The site on this bacterial acyltransferase poses a problem of mixed chemistry. Lysines lie close to aspartates and glutamates, with tyrosines, a proline and exposed loop backbone among them. A binder must cover the nonpolar patches while giving the polar groups partners to replace the water they lose.

Target sequence: MTIFSSNHNYNRPSSLPYDSLDIHKPVVIKDFVWCGANVTILPGVCIEEGVVIGAGSVVTRNIPKYAVIGGNPASVIKYRDQDAFEKLKKENKFN

Starting antibody Fv: VH: EVQLQESGPSLVKPSQTLSLTCSVTGDSITDRIWSWIRKFPGNKLEYMGYISDSGRTDYHPSLKSRISITRDTSKNQYYLQLNSVTTEDTATYYCARFQLAYWGQGTSVTVSS VL: DIVLTQSPATLSVTPGDSVSLSCRASQSLDDDLHWYQQKSHESPRLLIKYTTESLSGIPSRFSGSGSGTDFTLSINSVETEDFGMYFCQQANTVHWTFGGGTKLEIK

Structure prediction before any mutation:
Amino acid sequence: MTIFSSNHNYNRPSSLPYDSLDIHKPVVIKDFVWCGANVTILPGVCIEEGVVIGAGSVVTRNIPKYAVIGGNPASVIKYRDQDAFEKLKKENKFN
Amino acid sequence: EVQLQESGPSLVKPSQTLSLTCSVTGDSITDRIWSWIRKFPGNKLEYMGYISDSGRTDYHPSLKSRISITRDTSKNQYYLQLNSVTTEDTATYYCARFQLAYWGQGTSVTVSS
Amino acid sequence: DIVLTQSPATLSVTPGDSVSLSCRASQSLDDDLHWYQQKSHESPRLLIKYTTESLSGIPSRFSGSGSGTDFTLSINSVETEDFGMYFCQQANTVHWTFGGGTKLEIK
Repeated sequence: MTIFSSNHNYNRPSSLPYDSLDIHKPVVIKDFVWCGANVTILPGVCIEEGVVIGAGSVVTRNIPKYAVIGGNPASVIKYRDQDAFEKLKKENKFN
Repeated sequence: EVQLQESGPSLVKPSQTLSLTCSVTGDSITDRIWSWIRKFPGNKLEYMGYISDSGRTDYHPSLKSRISITRDTSKNQYYLQLNSVTTEDTATYYCARFQLAYWGQGTSVTVSS
Repeated sequence: DIVLTQSPATLSVTPGDSVSLSCRASQSLDDDLHWYQQKSHESPRLLIKYTTESLSGIPSRFSGSGSGTDFTLSINSVETEDFGMYFCQQANTVHWTFGGGTKLEIK
């Protein structure tokens, strides 16, 4: 898993392709996130609790709770079972 | 146990906004994701969208230009607004907890002049 | 969108009969197929999730089977309380869709 928390100032730079200013945006990954191999997470992304990230995904946007995501750019494919997740969490059945 | 109850008008005129309330007891709306579904005459069910525990929304693309789902966490309520209704929006509207294990009783809404 | 085709549209049976309700999908759902019952003047009730998982309190006479594009809800020895509408629903995509329903009615 590769996480970027900064990027170049490409949008309104004083030089091309970018200037000396770096733009910093923290990445937040909540509890119980499962991440496949070779995942990339871009600056400023928040990944909510219980998200499943498919292998090879590039995460460019905030990801809602329980989402199963994949692709580049990653998108929500489906949702995992909310009630099953919360029951296991309440019963402390962690792996 | 979780209970959901819809409330709102049963008659709405064309071009107006349909506004419905879902009152939730037995669960905090900030702990789960919550949905709206409707059933047309003729038994056709349509999933409309949700509001997440963090307040994010997702809507069926066919409704995206007209639908809004909001909430009031202090009242433990969430809301449906559907703009510019037509007679084709006549349906029974249900609120439900996400993935639809718990449903409200439904409220019948007629769109008519 | 994924189209779910339920058959038959109506199934007339006598209490004690065993029946099977079909749901066919326009594309593979893996096991992301759920079954609902709706009786007159009631809300839908989730019976079976993920093709085979019965919810708590659902009578054991209800069971689900299938995979991919072909799914079946079976009711072993139908009881009078079982008459009503049955819907399948897919959750394999973000925009959930329902089948058109099967009406189970007394013969």

Numbering runs sequentially along each chain rather than by an antibody scheme. Every structure and binding effect here is computed, not measured.

At the start, heavy-chain Tyr50 and Phe98 and light-chain Val94 surround target Tyr79. Salt bridges join heavy-chain Arg32, Asp53 and Arg97 to target Glu86, Lys65 and Asp83, respectively, and light-chain Asp32 and Lys49 to target Lys78 and Asp81. This design is the first running best.

## Variant 1

Methionine goes in place of heavy-chain Phe98, tyrosine in place of light-chain Asp32 and serine in place of light-chain Asn92. Predicted binding is about the same, so the starting design stays. Methionine keeps the contact with target Tyr79 but not Gln82, and tyrosine lies against target Lys78 without the former salt bridge. New contacts elsewhere, including heavy-chain Ile33 against target Tyr79, may compensate.

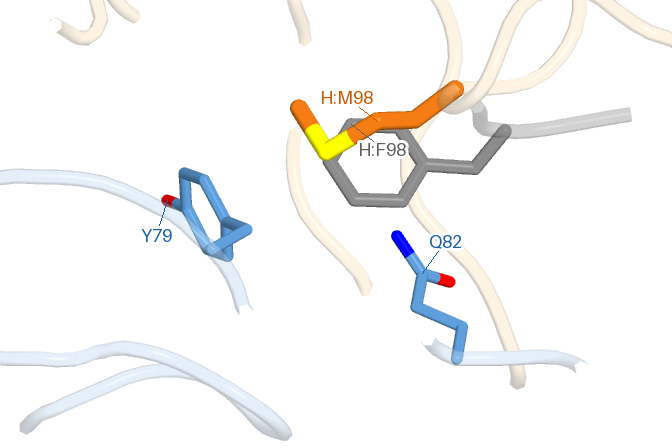
Methionine (orange) in place of heavy-chain Phe98 (gray), with target Tyr79 and Gln82 (blue). These views use one predicted model apiece and draw its polar contacts as dashes; a bond that most other predictions lack is treated as absent in the text.

## Variant 2

With glycine in place of heavy-chain Arg56, histidine in place of light-chain Lys49 and glutamate in place of light-chain Tyr50, the antibody is predicted to bind far more weakly. No reliable bound structure emerges. Both original light-chain residues engage target Asp81, so trading a positive charge for a mostly neutral histidine and adding an acid plausibly turns attraction into repulsion.

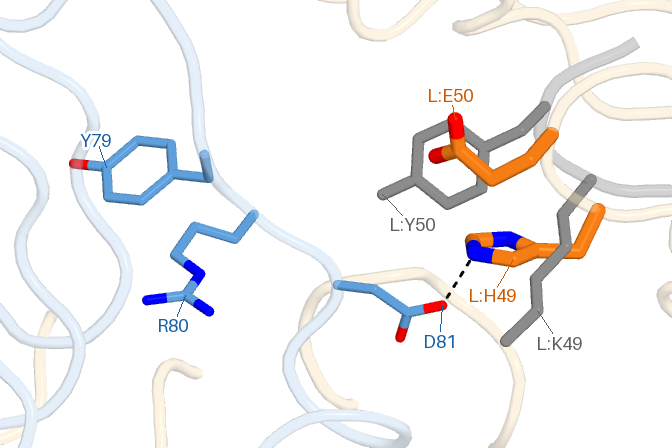
Histidine and glutamate in place of light-chain Lys49 and Tyr50, with target Tyr79, Arg80 and Asp81.

## Variant 3

Leucine in place of heavy-chain Ile33 and glutamine in place of heavy-chain Arg56 give a variant predicted to bind more tightly. Leucine still rests on target Tyr66, though isoleucine's backbone hydrogen bond to target Gln82 disappears. Glutamine settles against target Asn62, which arginine only grazed. A shorter, neutral side chain may suit this loop better, but neither mutation is tested alone. Both enter the running best, in which heavy-chain Arg32 now pairs with target Asp83.

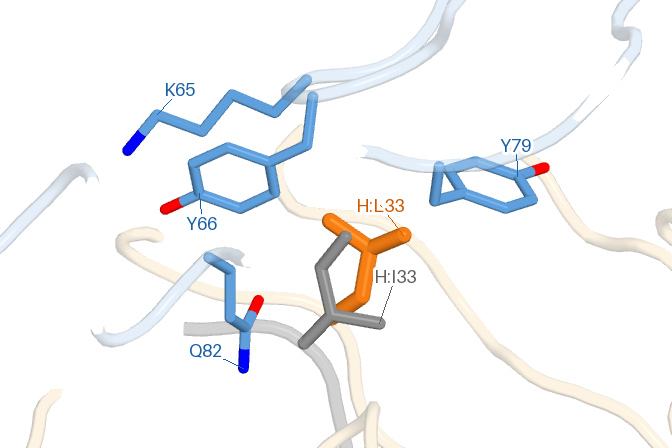
Leucine in place of heavy-chain Ile33, with target Tyr66, Tyr79 and Gln82.

## Variant 4

This variant carries leucine in place of heavy-chain Asp53 and asparagine in place of heavy-chain Arg97. It is predicted to bind much more weakly, and its placement on the target is uncertain. Leucine's side chain cannot reproduce the aspartate's hydrogen bond to the backbone of target Lys65, nor can asparagine form the arginine's salt bridge with target Asp83. Either loss could matter.

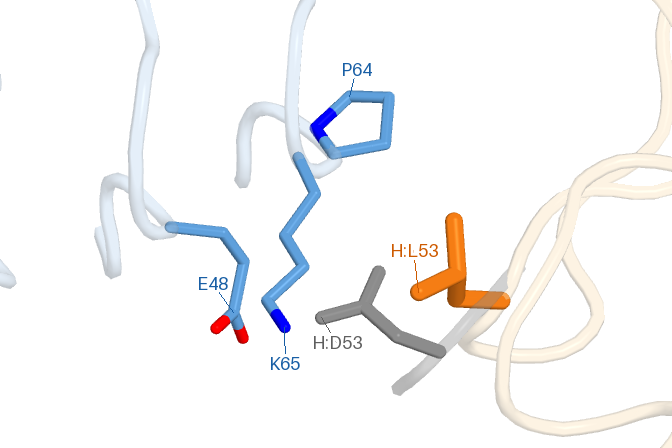
Leucine in place of heavy-chain Asp53, with target Glu48, Pro64 and Lys65.

## Variant 5

The heavy chain takes histidine in place of Arg32, isoleucine in place of Leu33 and proline in place of Phe98. Weaker binding is predicted. Histidine hydrogen-bonds to target Gln82 but gives up the salt bridge with Asp83. Isoleucine meets target Tyr79 instead of Tyr66, while proline loses the phenylalanine's hold on target Tyr79 and Gln82. The missing charge may contribute, as may proline's constraint on the CDR-H3 backbone.

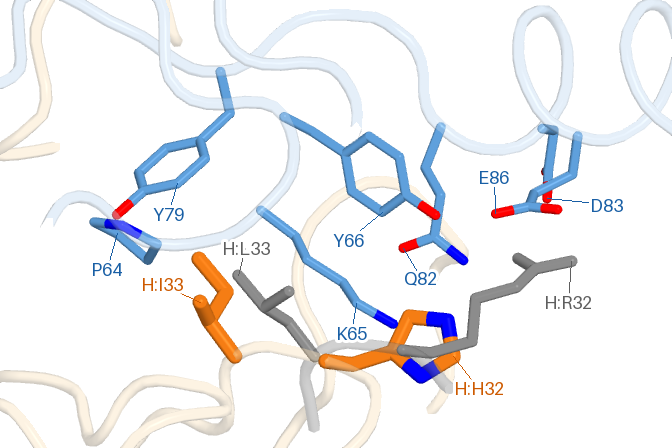
Histidine and isoleucine in place of heavy-chain Arg32 and Leu33, with target Tyr66, Tyr79, Gln82 and Asp83.

## Variant 6

Given glutamate in place of heavy-chain Phe98 and tyrosine in place of heavy-chain Gln99, the design is predicted to bind more weakly. Glutamate loses the ring's packing against target Tyr79 and only brushes Arg80 and Gln82. Tyrosine bonds to the target backbone at Arg80 and Asp81, where glutamine reached Arg80 and Gln82. An extra acid may be unwelcome near this already acidic stretch, and the bulkier tyrosine may fit less well.

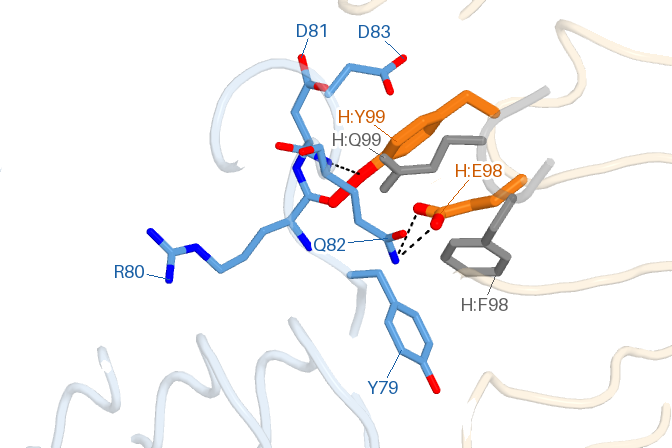
Glutamate and tyrosine in place of heavy-chain Phe98 and Gln99, with target Tyr79 through Asp83.

## Variant 7

Serine in place of heavy-chain Leu33, together with lysine in place of heavy-chain Tyr50, weakens predicted binding. The small serine no longer reaches target Tyr66. Lysine preserves both the hydrogen bond and the packing with target Tyr79, but a flexible, charged chain is probably a poor substitute for a ring there.

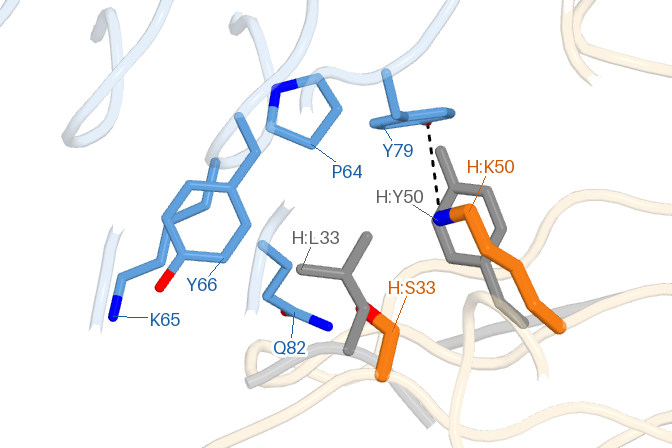
Serine and lysine in place of heavy-chain Leu33 and Tyr50, with target Tyr66, Tyr79 and Gln82.

## Variant 8

Here phenylalanine stands in place of heavy-chain Leu33 and proline in place of light-chain Tyr50. The variant is predicted to bind about as tightly as the running best, which stays. Where leucine touched target Tyr66, phenylalanine spreads across Pro64, Lys65, Tyr79 and Gln82. Proline abandons the tyrosine's packing and hydrogen bond with target Asp81, so a gain and a loss may cancel.

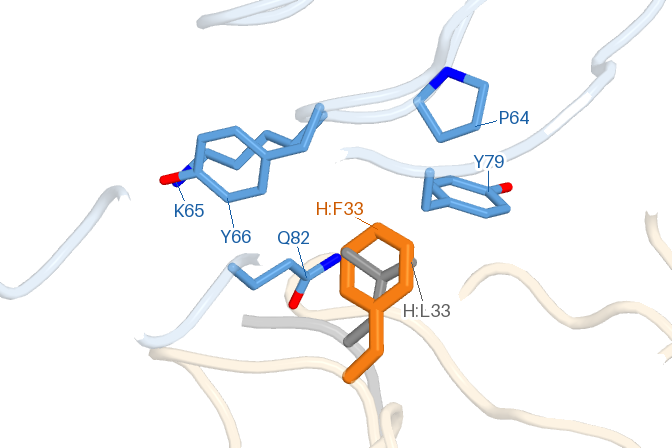
Phenylalanine in place of heavy-chain Leu33, with target Pro64, Lys65, Tyr79 and Gln82.

## Variant 9

With asparagine in place of heavy-chain Ser54 and tyrosine in place of heavy-chain Phe98, the antibody is predicted to bind more tightly. Serine hardly reached the target, whereas asparagine lies against target Pro64, as heavy-chain Ser52 and Asp53 now do too. Heavy-chain Gln56 gains a hydrogen bond to the backbone of target Asn62. The new tyrosine retains the ring contacts with target Tyr79 and Gln82, though a backbone hydrogen bond goes. A closer fit of CDR-H2 may explain the gain, whichever mutation brings it about. Both are carried forward.

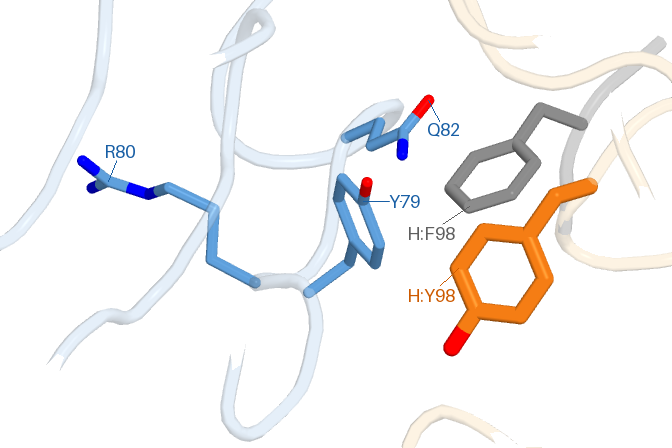
Tyrosine in place of heavy-chain Phe98, with target Tyr79, Arg80 and Gln82.

## Variant 10

Serine in place of light-chain Thr52 and threonine in place of light-chain Glu53 leave predicted binding essentially unchanged, and neither is kept. The glutamate sat near the like-charged target Asp81, and neither new residue contacts the target steadily. That repulsion seems to cost little.

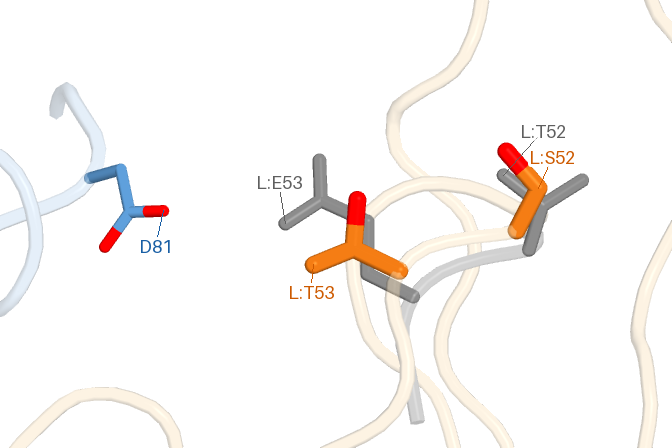
Serine and threonine in place of light-chain Thr52 and Glu53, with target Asp81.

## Variant 11

The mutations are tryptophan in place of heavy-chain Leu33 and tyrosine in place of light-chain Asp32. This variant is predicted to bind more weakly. Leucine by now rests on target Tyr79, and tryptophan extends that contact to Tyr66 and Gln82, but heavy-chain Ser52 and Asp53 come away from target Pro64. The large ring may displace CDR-H2. Tyrosine also forfeits the salt bridge with target Lys78, although variant 1 tolerates that mutation.

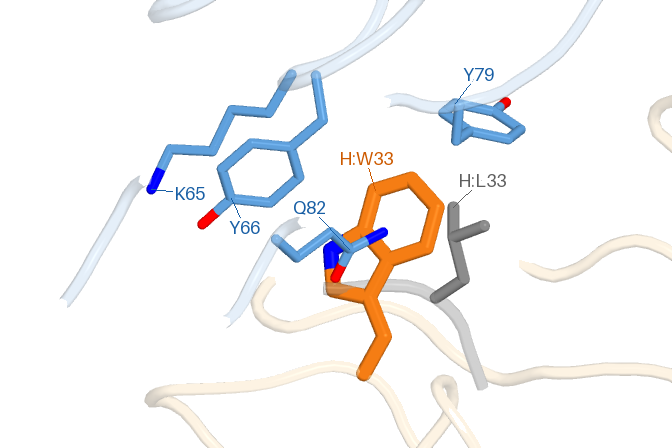
Tryptophan in place of heavy-chain Leu33, with target Tyr66, Tyr79 and Gln82.

## Variant 12

Tyrosine goes in place of both heavy-chain Gln99 and light-chain Val94, and far weaker binding is predicted. The heavy-chain tyrosine trades glutamine's hydrogen bond with target Asp81 for one to the Tyr79 backbone, and packs broadly. The light-chain tyrosine keeps the backbone pairing with target Ile77 but loses valine's fit against Val76 and Tyr79. Bulk may be hard to accommodate at either position.

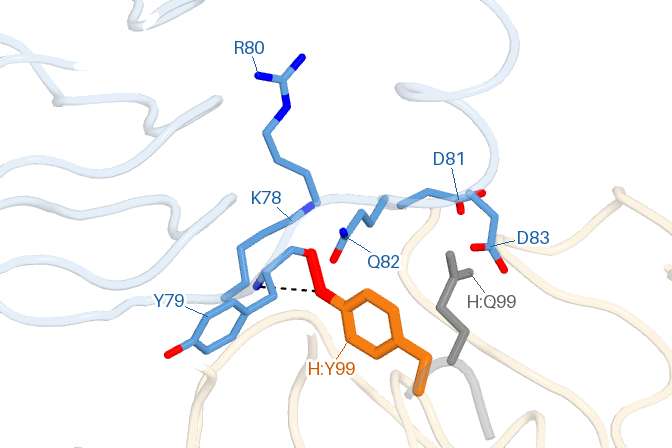
Tyrosine in place of heavy-chain Gln99, with target Tyr79, Arg80 and Asp81.

## Variant 13

The heavy chain receives tyrosine in place of Arg32, methionine in place of Leu33 and tryptophan in place of Tyr50. The result is predicted to bind much more weakly. The new tyrosine touches target Gln82 and Glu86 but cannot form a salt bridge with Asp83. Methionine and tryptophan both remain against target Tyr79, yet the hydrogen bond from heavy-chain Tyr50 is gone. Packing apparently cannot replace these polar interactions.

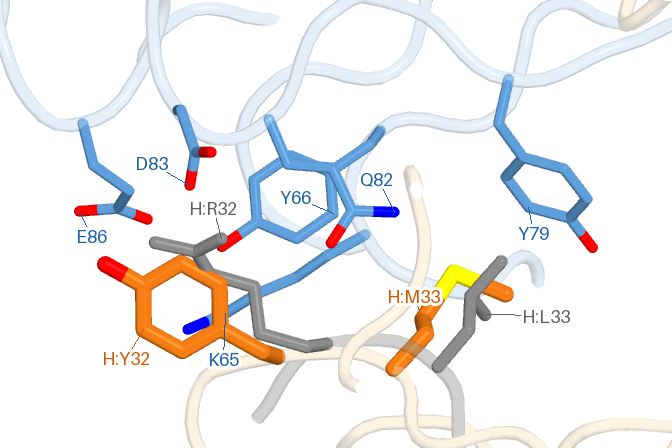
Tyrosine and methionine in place of heavy-chain Arg32 and Leu33, with target Tyr79, Gln82, Asp83 and Glu86.

## Variant 14

With threonine in place of heavy-chain Arg32 and asparagine in place of heavy-chain Arg97, predicted binding weakens sharply. Both arginines formed salt bridges with target Asp83. Threonine offers a hydrogen bond to target Gln82 instead, asparagine makes no lasting contact, and hydrogen bonds to target Asp81 also lapse. Together with variants 4, 5 and 13, this suggests that target Asp83 needs its positive partners.

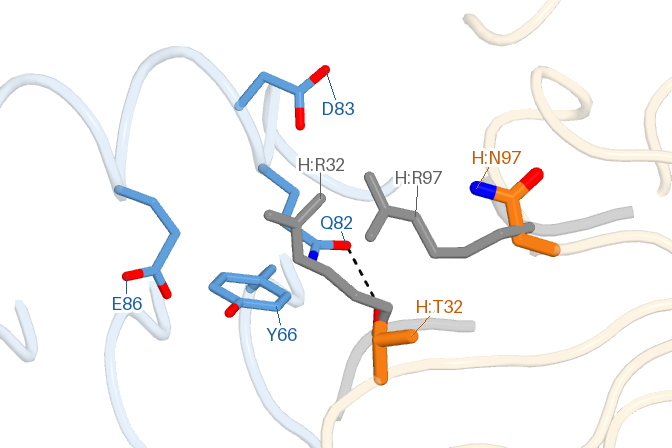
Threonine and asparagine in place of heavy-chain Arg32 and Arg97, with target Gln82, Asp83 and Glu86.

## Variant 15

This variant has alanine in place of heavy-chain Ser52, glutamate in place of light-chain Asp30 and arginine in place of light-chain Ser54. It is predicted to bind more tightly. Glutamate, one carbon longer than aspartate, makes a new salt bridge with target Lys78. Alanine keeps serine's contact with target Pro64 and may suit its nonpolar ring better. The arginine, like the serine before it, has no stable target contact. Their effects cannot be separated, and all three join the running best.

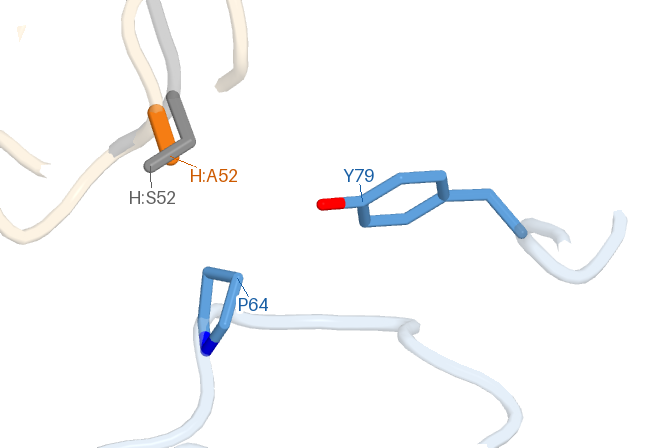
Alanine in place of heavy-chain Ser52, with target Pro64 and Tyr79.

## Variant 16

Glutamate goes in place of heavy-chain Asp31, valine in place of heavy-chain Tyr98 and glutamate in place of light-chain Ala91. Predicted binding hardly moves, so none is kept. The heavy-chain glutamate adds a salt bridge with target Lys65, while the new light-chain glutamate only skims the target. Valine loses the packing against target Tyr79, and light-chain Glu30 loses its bridge to target Lys78. These changes may offset one another.

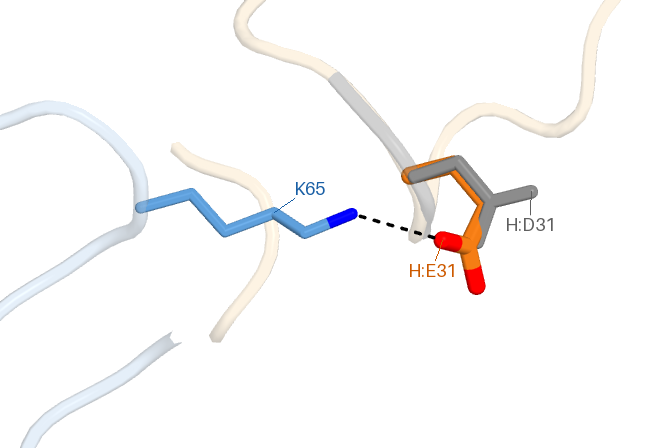
Glutamate in place of heavy-chain Asp31, with target Lys65.

## Variant 17

Valine in place of light-chain Leu29 and threonine in place of light-chain Glu53 make no clear difference to predicted binding, and the running best stands. Neither leucine nor valine engages the target steadily. As in variant 10, removing the acid near target Asp81 brings no evident benefit.

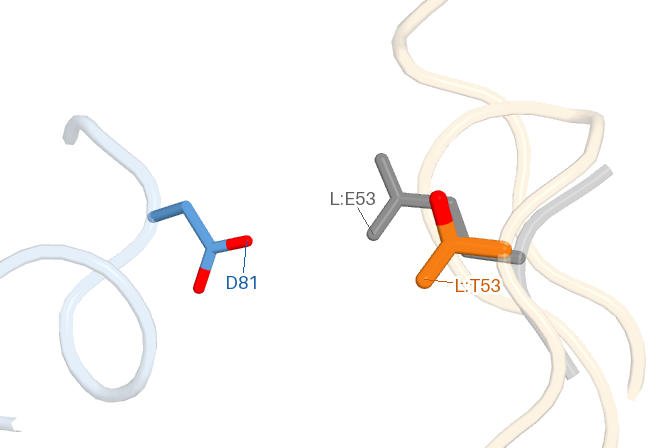
Threonine in place of light-chain Glu53, with target Asp81.

## Variant 18

With glycine in place of heavy-chain Gln99 and alanine in place of light-chain Thr51, the design is predicted to bind about equally well and is not adopted. Glycine gives up glutamine's packing and its hydrogen bonds to the backbone of target Arg80 and Gln82, while the light-chain position has no lasting contact either way. Heavy-chain Tyr98 gains a backbone hydrogen bond to target Gln82, but the contacts do not fully explain this tolerance.

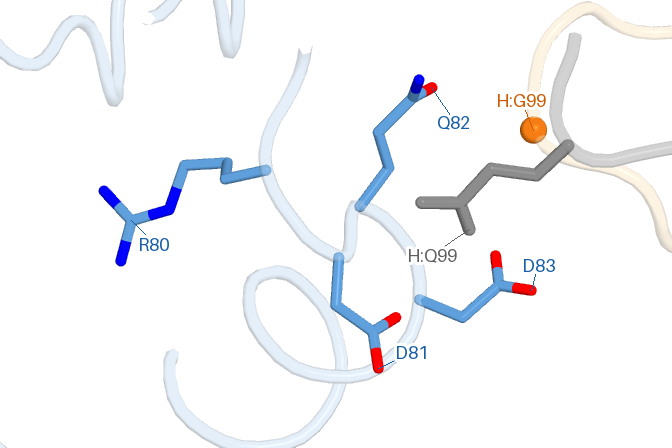
Glycine in place of heavy-chain Gln99, with target Arg80, Asp81 and Gln82.

## The resulting design

The overall best is variant 15, predicted to bind far more tightly than the start. It accumulates heavy-chain Leu33, Ala52, Asn54, Gln56 and Tyr98, and light-chain Glu30 and Arg54.

Final sequence: VH: EVQLQESGPSLVKPSQTLSLTCSVTGDSITDRLWSWIRKFPGNKLEYMGYIADNGQTDYHPSLKSRISITRDTSKNQYYLQLNSVTTEDTATYYCARYQLAYWGQGTSVTVSS VL: DIVLTQSPATLSVTPGDSVSLSCRASQSLEDDLHWYQQKSHESPRLLIKYTTERLSGIPSRFSGSGSGTDFTLSINSVETEDFGMYFCQQANTVHWTFGGGTKLEIK

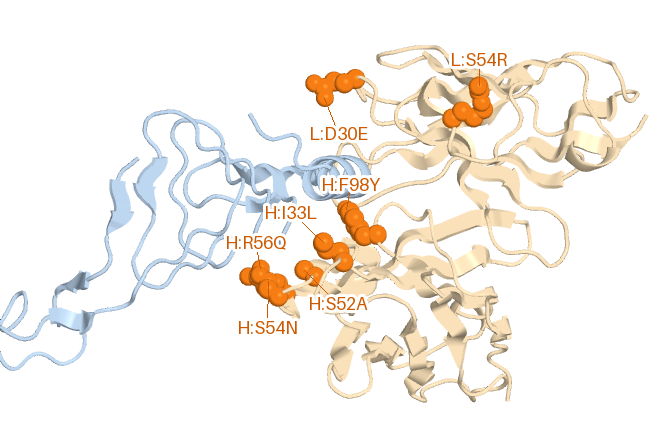
The final complex, with the target pale blue, the binder pale orange and side chains that differ from the start as orange spheres.

The predictions favor matched charges: heavy-chain Arg32 and Arg97 for target Asp83, light-chain Lys49 for target Asp81, and acids at light-chain positions 30 and 32 for target Lys78. Around target Tyr79, they favor the hydrogen-bonding ring of heavy-chain Tyr50, compact light-chain Val94 and a moderately sized hydrophobic residue at heavy-chain position 33. Tyrosine serves at heavy-chain position 98, though variants with methionine or valine there hold level. Along target Asn62 to Lys65, they favor the modest side chains of heavy-chain Ala52, Asp53, Asn54 and Gln56, which lie close against the loop or bond to its backbone.

Because the mutations come in groups, the cautions are inferences. The predictions argue against removing the positive partners of target Asp81 and Asp83, or adding acids at light-chain position 50 or heavy-chain position 98. They also disfavor proline at heavy-chain position 98, serine or tryptophan at heavy-chain position 33, lysine or tryptophan at heavy-chain position 50, and tyrosine at heavy-chain position 99 or light-chain position 94, even where a larger ring touches more of the target.